The surface covered by the binder was a patch of neighboring strands and loops on the DUF7700 domain-containing protein from a Poribacteria bacterium. It mixed aromatic, histidine and charged side chains with glycine-rich turns whose backbone lay open to hydrogen bonding. The chain modelled may be a single domain of the full protein.

Target sequence: MAEITISAGGLEFRVEYRTFGGDRGPAVRVFGNVDGQDTQILRFDCFDHTPHYHYDPTGMDAYHFMDRAVTPDVVAYSLAQLRDNTKAMVKAAGYPDLASSVDGEAVANSIGDIRAAMEGAAAEAGAQ

The binder was an antibody Fv, a heavy and a light variable domain, numbered here sequentially along each chain.

Starting heavy and light chains: VH: QVQLQQWGAGLLKPSETLSLTCGVYGESLKDYLWSWVRQPPGKRLEWIGEIFSNGFENYHPSLKSRVTISLDMSKNQFSLNLTSVTAADTAVYFCARYNFSRDRGLDPWGQGTLVTVSS VL: DIQMTQSPSFVSASVGDRVTITCRASQGVDDELAWYQQKPGKAPKLVIYAAKNLASGVPSRFSGSGSGTEFTLTISSLQPEDFATYYCQHLYDNYSFGQGTKLEIK

The two are predicted to dock like this:
Amino acid sequence: MAEITISAGGLEFRVEYRTFGGDRGPAVRVFGNVDGQDTQILRFDCFDHTPHYHYDPTGMDAYHFMDRAVTPDVVAYSLAQLRDNTKAMVKAAGYPDLASSVDGEAVANSIGDIRAAMEGAAAEAGAQ
Amino acid sequence: QVQLQQWGAGLLKPSETLSLTCGVYGESLKDYLWSWVRQPPGKRLEWIGEIFSNGFENYHPSLKSRVTISLDMSKNQFSLNLTSVTAADTAVYFCARYNFSRDRGLDPWGQGTLVTVSS
Amino acid sequence: DIQMTQSPSFVSASVGDRVTITCRASQGVDDELAWYQQKPGKAPKLVIYAAKNLASGVPSRFSGSGSGTEFTLTISSLQPEDFATYYCQHLYDNYSFGQGTKLEIK
Repeated sequence: MAEITISAGGLEFRVEYRTFGGDRGPAVRVFGNVDGQDTQILRFDCFDHTPHYHYDPTGMDAYHFMDRAVTPDVVAYSLAQLRDNTKAMVKAAGYPDLASSVDGEAVANSIGDIRAAMEGAAAEAGAQ
Repeated sequence: QVQLQQWGAGLLKPSETLSLTCGVYGESLKDYLWSWVRQPPGKRLEWIGEIFSNGFENYHPSLKSRVTISLDMSKNQFSLNLTSVTAADTAVYFCARYNFSRDRGLDPWGQGTLVTVSS
Repeated sequence: DIQMTQSPSFVSASVGDRVTITCRASQGVDDELAWYQQKPGKAPKLVIYAAKNLASGVPSRFSGSGSGTEFTLTISSLQPEDFATYYCQHLYDNYSFGQGTKLEIK
């Protein structure tokens, strides 16, 4: 499955469709440059059965389950978090210097492109 | 820091139901996958199935018709039932936690329970 | 089902040797591969996760590599406590294990 990258607000949003264990779904990984290194800051795994997201997935790796009984559309929820809270989430992931350079408005303006990539990845996976 | 301890009957007759319980200490059952794995004597490990706190279940296709994994949130325990056992079900049975993040995989494991199906 | 095939089935080596164990998947599993160490009478212990990441508390002489269908576990300087059987497992869909590699110390 081809990865689609959207650059916005000083970050990269890398969209793919993941299969993991007995689960599957579209995912978006958020990357930033931390001291010259391409660093994964956040990941949203919008899986069918165990949807969740990670802060600092290659370091501390704190994760949070998205409960479909409360939040049935986990893609929409994830994109709303990125639209409204990316700067705060980058800081919470432990990257305050990177967070200070994030342009949240530019990220918000790119949500439509990220959504299209996630929906496209899911549609391509379902067609196959 | 998380510890899994398992118990249940180790000797069964053919056609009986295997029933094992795994107690989880130091962590809640919520938001993890909880797994059972078995190892027949001298053979490879065989994954049996897993369960998530929202009711999601996933079982090995060869065992799906005979296996049930259940959670008891109040006791912080999960269990394995395997019906209609035969000698082929003789194995050491392990419970394990599946991690979604750091140390992704089955970690930790219970101590194992040998289940022997006699003739 | 994705089948996992390990090679070699047995390794006999001396303390200080470099040992490499290979795991091959019948279909691609991306990086969703774990390695376990199992000593006689004990539960398996996670050594490597996501193909190349060292599990907590595992000595740095252990390393993993690979993606897709071919993976390796390497012990750079074998120690007496490394005597065990090693299993790979894909976590891509139904969690199949390899048949194991028994490592014996000369």

The structures and the binding effects described here all came from computation, and none was measured.

In the starting model the heavy chain covered most of the patch. Phe52, Asn54, Phe56 and Asn58, all in CDR-H2, lay over the target's Gly22, His49, Thr50 and Phe65, with the Asn54 side chain hydrogen-bonded to the backbone of His49. In CDR-H3, Phe100 sat against the target's Thr50, His52 and Tyr63, Ser101 touched Asp61, and Arg102 made two hydrogen bonds, one from its side chain to the backbone of Gly59 and one from its own backbone to Asp61. Heavy Arg104 sat uncomfortably near two target arginines, Arg18 and Arg43. Asp31 in CDR-H1 used its backbone to hydrogen-bond Tyr63. The light chain held the other edge: Glu32 in CDR-L1 formed a salt bridge with the target's Arg18, while Leu91 and Tyr92 in CDR-L3 paired backbone to backbone with Gly21. This starting design was the first current lead.

The first mutant carried the swap heavy Asn58Asp, in CDR-H2. It was far inferior by the score, and the current lead kept Asn58. The asparagine had rested against the target's Gly22. With aspartate the model gave no trustworthy placement, so the new contacts could not be read. Asp23 follows Gly22 in the target, so a fresh negative charge may have been unwelcome there.

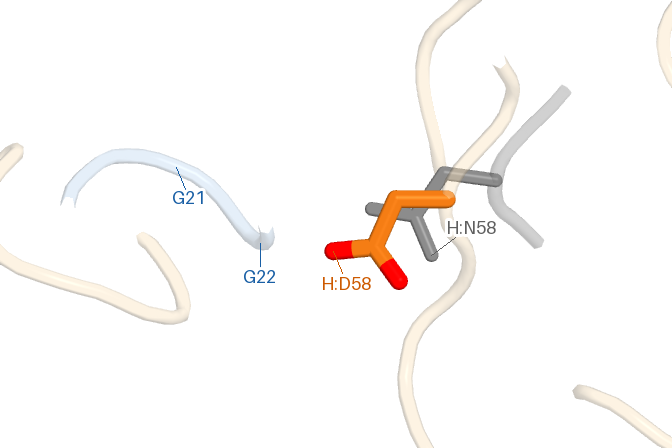
Close-up of heavy Asn58Asp, with the old side chain in gray, the new one in orange and the target's Gly21 and Gly22 in blue. In every panel, a dashed line is a polar contact in that particular model; the text goes by what most predictions agree on, which may be fewer bonds.

Next came heavy Phe56Trp, also in CDR-H2. This mutant scored above the current lead and replaced it. Phe56 had touched the target's Gly22 and His49; Trp56 covered both and reached Asp23 and Thr50 as well. The larger aromatic surface probably accounted for the predicted gain.

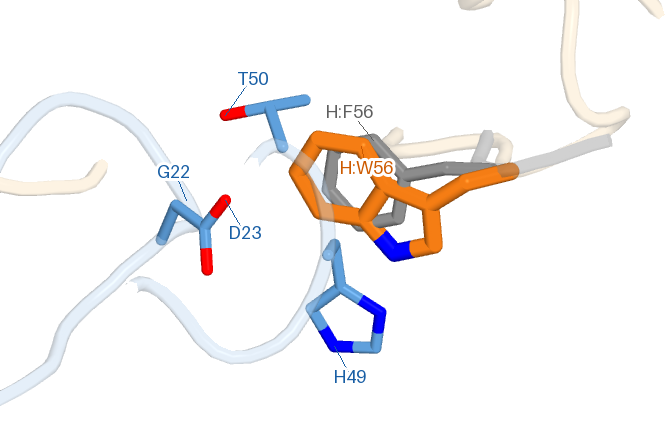
Close-up of heavy Phe56Trp, with the target's Gly22, Asp23, His49 and Thr50.

The swap light Glu32Gln, in CDR-L1, was tried on the Trp56 design. It was predicted to bind far better, and became the current lead. On its face this was surprising, since Glu32 had made a salt bridge with the target's Arg18 and Gln32 kept only the contact with Phe20. In the new model, however, heavy Asp103 formed a salt bridge with Arg18, and heavy Arg104 no longer crowded Arg43. One reading is that a neutral side chain at light 32 left Arg18 free to pair with the heavy chain's acid.

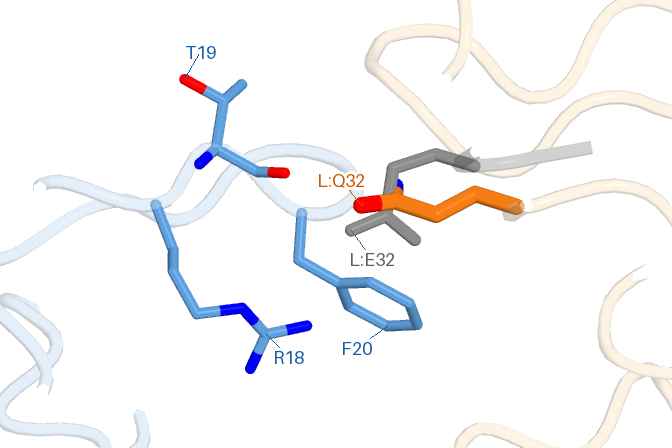
Close-up of light Glu32Gln, with the target's Arg18, Thr19 and Phe20.

Light Leu91Trp, in CDR-L3, left the modelled interaction about as strong as before, so the current lead stayed with Leu91. Leucine and tryptophan did the same two things: each lay against the target's Phe20 and each paired through its backbone with Gly21. Small rearrangements nearby, among them the loss of heavy Asp103 and light Gln32 contacts with Phe20, came with no clear net effect.

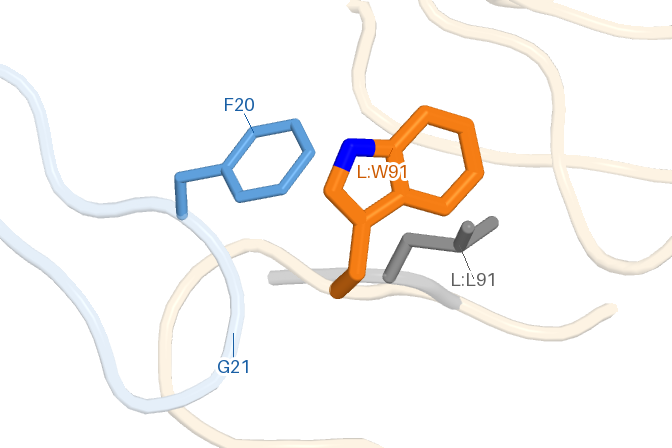
Close-up of light Leu91Trp, with the target's Phe20 and Gly21.

Heavy Trp56Phe then put the original residue back at position 56, now beside light Gln32. By the score it was level with the current lead, which kept Trp56. The tryptophan had touched the target's Gly22, Asp23, His49 and Thr50 and hydrogen-bonded to His49; phenylalanine held on to Gly22 and His49 alone. The extra contacts of tryptophan thus brought no visible advantage in this background, which tempers the earlier gain. Either aromatic ring seemed to serve.

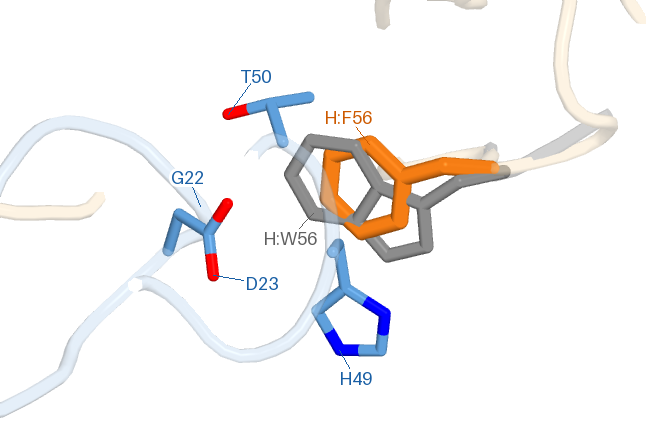
Close-up of heavy Trp56Phe, with the target's Gly22, Asp23, His49 and Thr50.

The swap heavy Ser101Arg fell near the middle of CDR-H3. The predicted loss was large, and Ser101 stayed in the current lead. Its side chain had hydrogen-bonded to the backbone of the target's Asp61 while resting on Tyr63. Arg101 gave up that bond and lay on Tyr63 and Phe65 instead. Hydrogen bonds from the backbones of heavy Asp31 and Arg102 also vanished, as did the contact of Tyr98 with Phe20. A side chain this bulky probably could not fit without disturbing its neighbors.

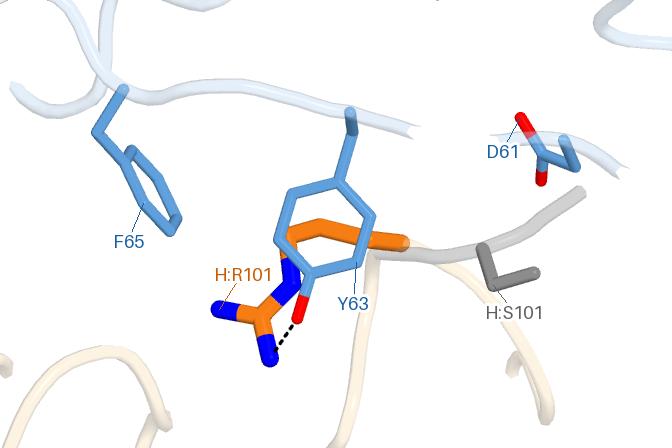
Close-up of heavy Ser101Arg, with the target's Asp61, Tyr63 and Phe65.

Heavy Ser101Thr was a much gentler change, adding one methyl group and keeping the hydroxyl. Even so, this mutant scored far below the current lead, which was left as it was. Thr101 no longer bonded to the backbone of Asp61 and sat against the target's His52 and Phe65. Light Gln32 picked up a hydrogen bond to the backbone of Gly21, but heavy Asp31 lost its bond to Tyr63 and Tyr98 its contact with Phe20. The missing bond to Asp61 was the likeliest common thread with the arginine mutant.

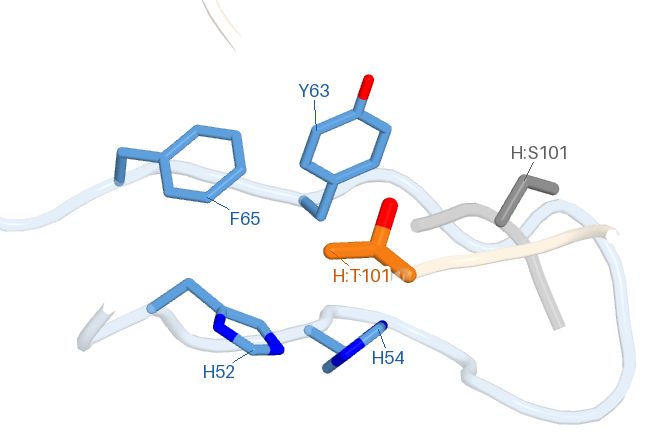
Close-up of heavy Ser101Thr, with the old binder laid onto the new pose and the target's His52, His54, Tyr63 and Phe65 shown.

At heavy position 56, Trp56Leu was tested next. The modelled interaction got much weaker, and Trp56 was retained. Tryptophan's broad contact with the target's Gly22, Asp23, His49 and Thr50 had no readable counterpart, because the leucine pose was not reliable. Leucine is greasy but has no ring, and phenylalanine had held level here, so aromaticity seemed to matter more than hydrophobic character alone.

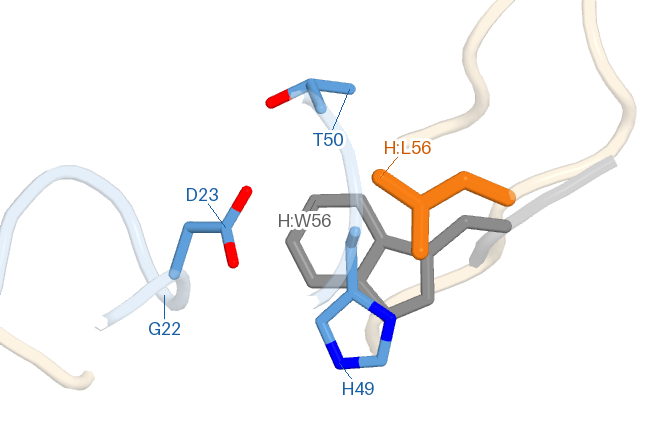
Close-up of heavy Trp56Leu, with the target's Gly22, Asp23, His49 and Thr50.

Light Tyr92Thr, in CDR-L3, was predicted to bind about as well as the current lead, which kept Tyr92. The tyrosine had covered the target's Thr19 and paired through its backbone with Gly21. Threonine lost the first contact and preserved the second. Around it, heavy Asp103 let go of Arg18 while light Gln32 hydrogen-bonded to that same arginine, an exchange that may have helped to balance the books.

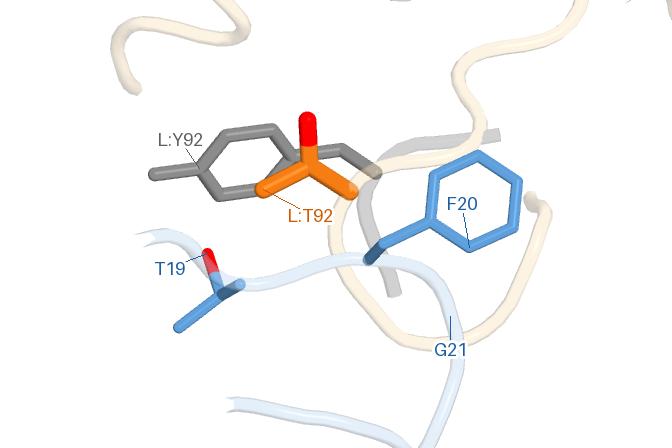
Close-up of light Tyr92Thr, with the target's Thr19, Phe20 and Gly21.

Heavy Phe52Leu, in CDR-H2, was inferior by the score, and the current lead kept Phe52. Directly, little had changed: phenylalanine and leucine both rested on the target's Thr50 and Phe65. The visible difference was at neighboring Trp56, which lost its contact with Asp23 and its hydrogen bond to His49. That indirect effect may have contributed to the predicted loss.

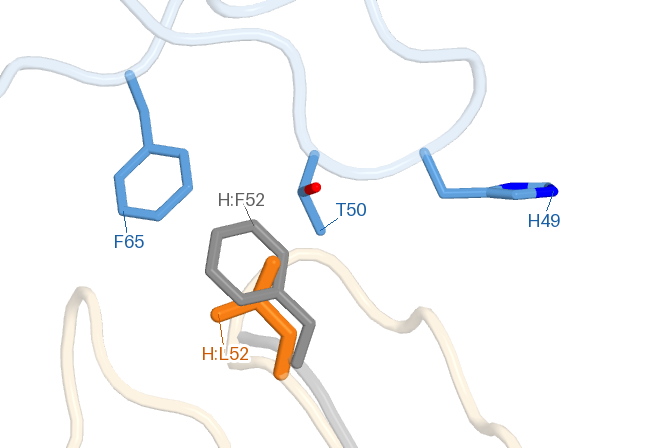
Close-up of heavy Phe52Leu, with the target's His49, Thr50 and Phe65.

With light Tyr92Ile, the score dropped far below that of the current lead, so Tyr92 remained. Isoleucine no longer touched the target's Thr19, yet its backbone still paired with Gly21 and also with Gly22. Elsewhere heavy Arg102 gained a side-chain bond to the backbone of Thr58, and heavy Asp31 lost its bond to Tyr63. Threonine had also given up Thr19 without harm, so these contacts did not really explain so large a drop.

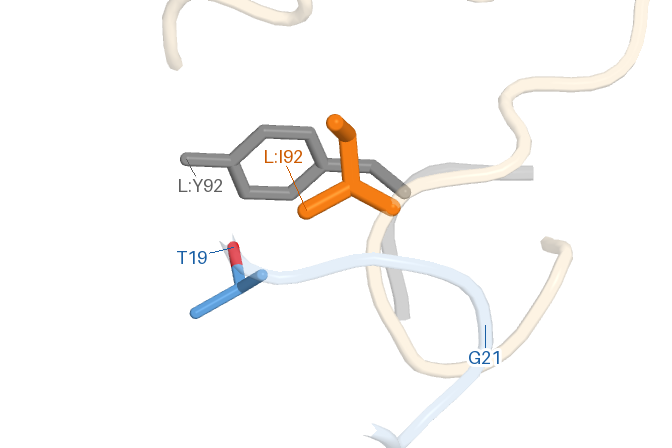
Close-up of light Tyr92Ile, with the target's Thr19 and Gly21.

Heavy Ser101Asp returned to the serine in CDR-H3. This mutant was predicted to bind far worse, and the swap was not carried forward. In place of a hydrogen bond to the backbone of the target's Asp61 there was now an aspartate pressed against that residue's own negative charge. Repulsion between the two acids was a plausible reason. Light Tyr92 also lost its backbone pairing with Gly21.

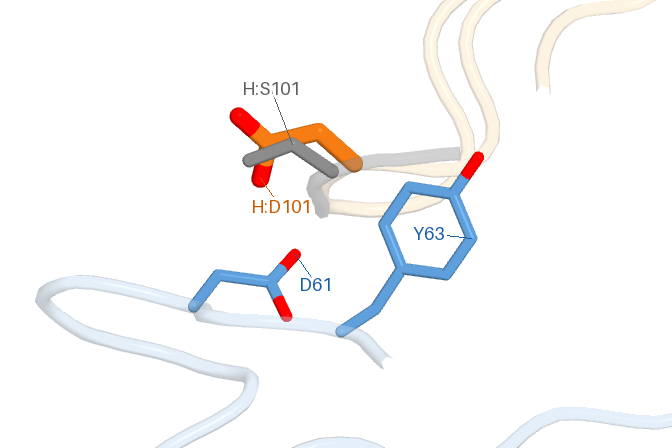
Close-up of heavy Ser101Asp, with the target's Asp61 and Tyr63.

Heavy Ser101Phe put a large aromatic ring at the same position. It scored below the current lead, which still carried Ser101. Phe101 spread over the target's Thr50, His52, Tyr63 and Phe65, far more surface than serine had touched, but the bond to the backbone of Asp61 was gone. Heavy Phe100 shifted away from Thr50 toward Phe20, Gly21 and Phe47, and Trp56 lost its hydrogen bond to His49. Added hydrophobic contact apparently did not make up for what was lost.

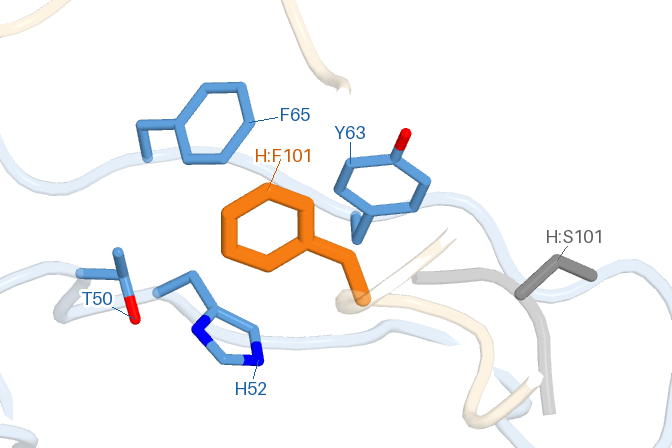
Close-up of heavy Ser101Phe, with the old binder laid onto the new pose and the target's Thr50, His52, Tyr63 and Phe65 shown.

The neighboring swap, heavy Phe100Glu, gave a predicted loss that was again large, and Phe100 was kept. The phenylalanine had lain on the target's Thr50, His52, Tyr63 and Phe65, a largely aromatic pocket. Glutamate could not be placed with any confidence. A charged side chain probably suited those surroundings poorly.

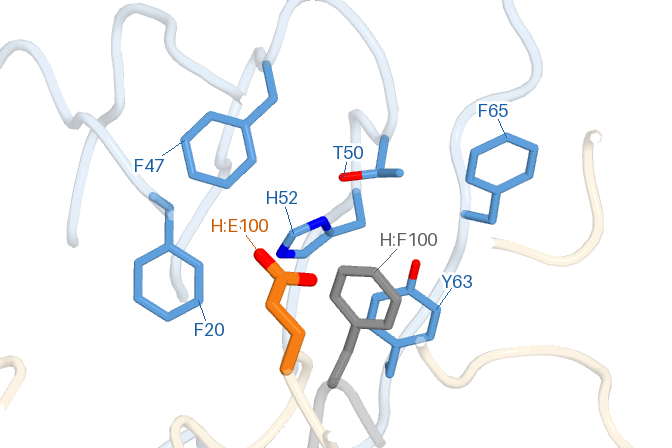
Close-up of heavy Phe100Glu, with the target's Phe20, Phe47, Thr50, His52, Tyr63 and Phe65.

Heavy Arg102Phe, still in CDR-H3, weakened the modelled interaction, and the current lead held on to Arg102. The arginine side chain had hydrogen-bonded to the backbone of the target's Gly59. Phenylalanine could not do that, though it lay against Gly59, Met60 and Asp61, and the bond from its backbone to Asp61 survived. Losing the polar side-chain bond was the likely cost.

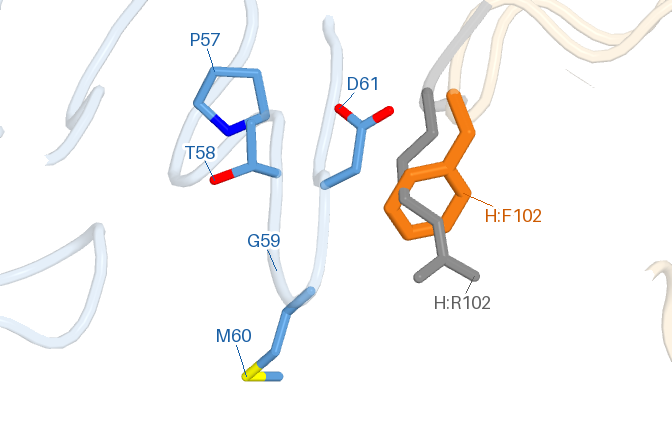
Close-up of heavy Arg102Phe, with the target's Pro57, Thr58, Gly59, Met60 and Asp61.

Heavy Phe52Ile revisited CDR-H2 and came out even with the current lead, which kept Phe52. Isoleucine rested on the target's Thr50 and Phe65, just as phenylalanine had. A ring was evidently not essential at this position, so its absence could not by itself explain the poorer showing of leucine.

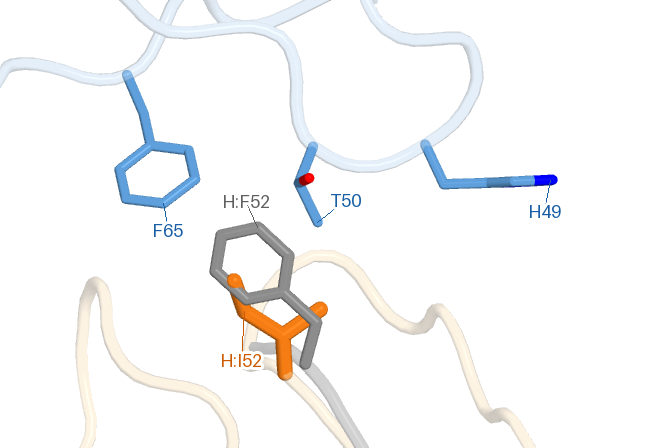
Close-up of heavy Phe52Ile, with the target's His49, Thr50 and Phe65.

Heavy Ser101Gly removed the serine side chain altogether. The mutant was inferior by the score, and Ser101 stayed. Glycine made only marginal contact with the target's Asp61 and Tyr63 and had no side chain to bond with the Asp61 backbone. Heavy Asp31 lost its bond to Tyr63, Asp103 lost its salt bridge with Arg18, and Arg104 moved back toward that arginine's like charge. The lost serine bond was again the simplest partial explanation.

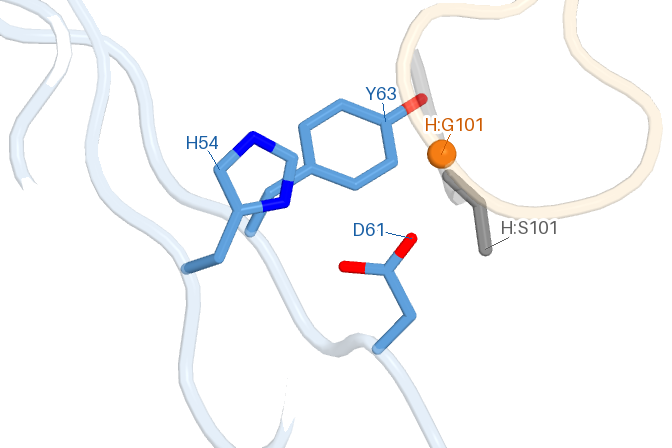
Close-up of heavy Ser101Gly, with the target's His54, Asp61 and Tyr63.

The best design of the run was therefore the one carrying heavy Phe56Trp and light Glu32Gln. It was predicted to bind far better than the starting design, though its modelled interface earned only moderate confidence.

Final heavy and light chains: VH: QVQLQQWGAGLLKPSETLSLTCGVYGESLKDYLWSWVRQPPGKRLEWIGEIFSNGWENYHPSLKSRVTISLDMSKNQFSLNLTSVTAADTAVYFCARYNFSRDRGLDPWGQGTLVTVSS VL: DIQMTQSPSFVSASVGDRVTITCRASQGVDDQLAWYQQKPGKAPKLVIYAAKNLASGVPSRFSGSGSGTEFTLTISSLQPEDFATYYCQHLYDNYSFGQGTKLEIK

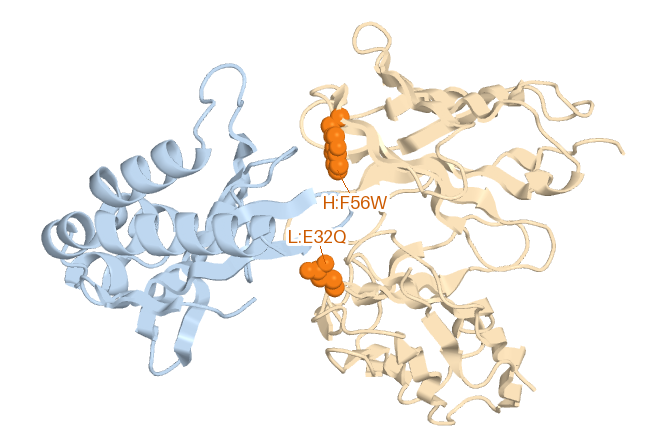
The whole final complex, with the target in pale blue, the binder in pale orange and the side chains that differ from the start shown as orange spheres.

Taken together, the predictions favored a binder that met this target with a precise CDR-H3, an aromatic CDR-H2 and a light-chain edge free of acid at position 32. Heavy 101 was the strictest position tested. It wanted serine, small and able to hydrogen-bond to the backbone of Asp61; arginine, threonine, aspartate, phenylalanine and glycine all lost that bond and all scored lower. Beside it, heavy 100 favored a large hydrophobic ring over a glutamate, and heavy 102 favored arginine, whose side chain reached the backbone of Gly59, over phenylalanine.

In CDR-H2, heavy 56 called for an aromatic side chain against Gly22 and His49. Tryptophan beat phenylalanine in one background and only matched it in the other, while leucine was much poorer. Heavy 52 accepted phenylalanine or isoleucine over Thr50 and Phe65, but leucine was worse. At heavy 58, asparagine was better kept than exchanged for aspartate.

On the light chain, neutral glutamine at 32 was strongly favored over glutamate, perhaps because heavy Asp103 could then serve Arg18. Light 91 tolerated leucine or tryptophan, and light 92 tolerated tyrosine or threonine but not isoleucine, for reasons the contacts left open. Heavy Asp31, Asn54 and Tyr98 and light Tyr95 also touched the target, but no swap tested them. The things to avoid were a new acid at heavy 58, 100 or 101, added bulk at heavy 101, and the assumption that more contact surface alone would improve predicted binding.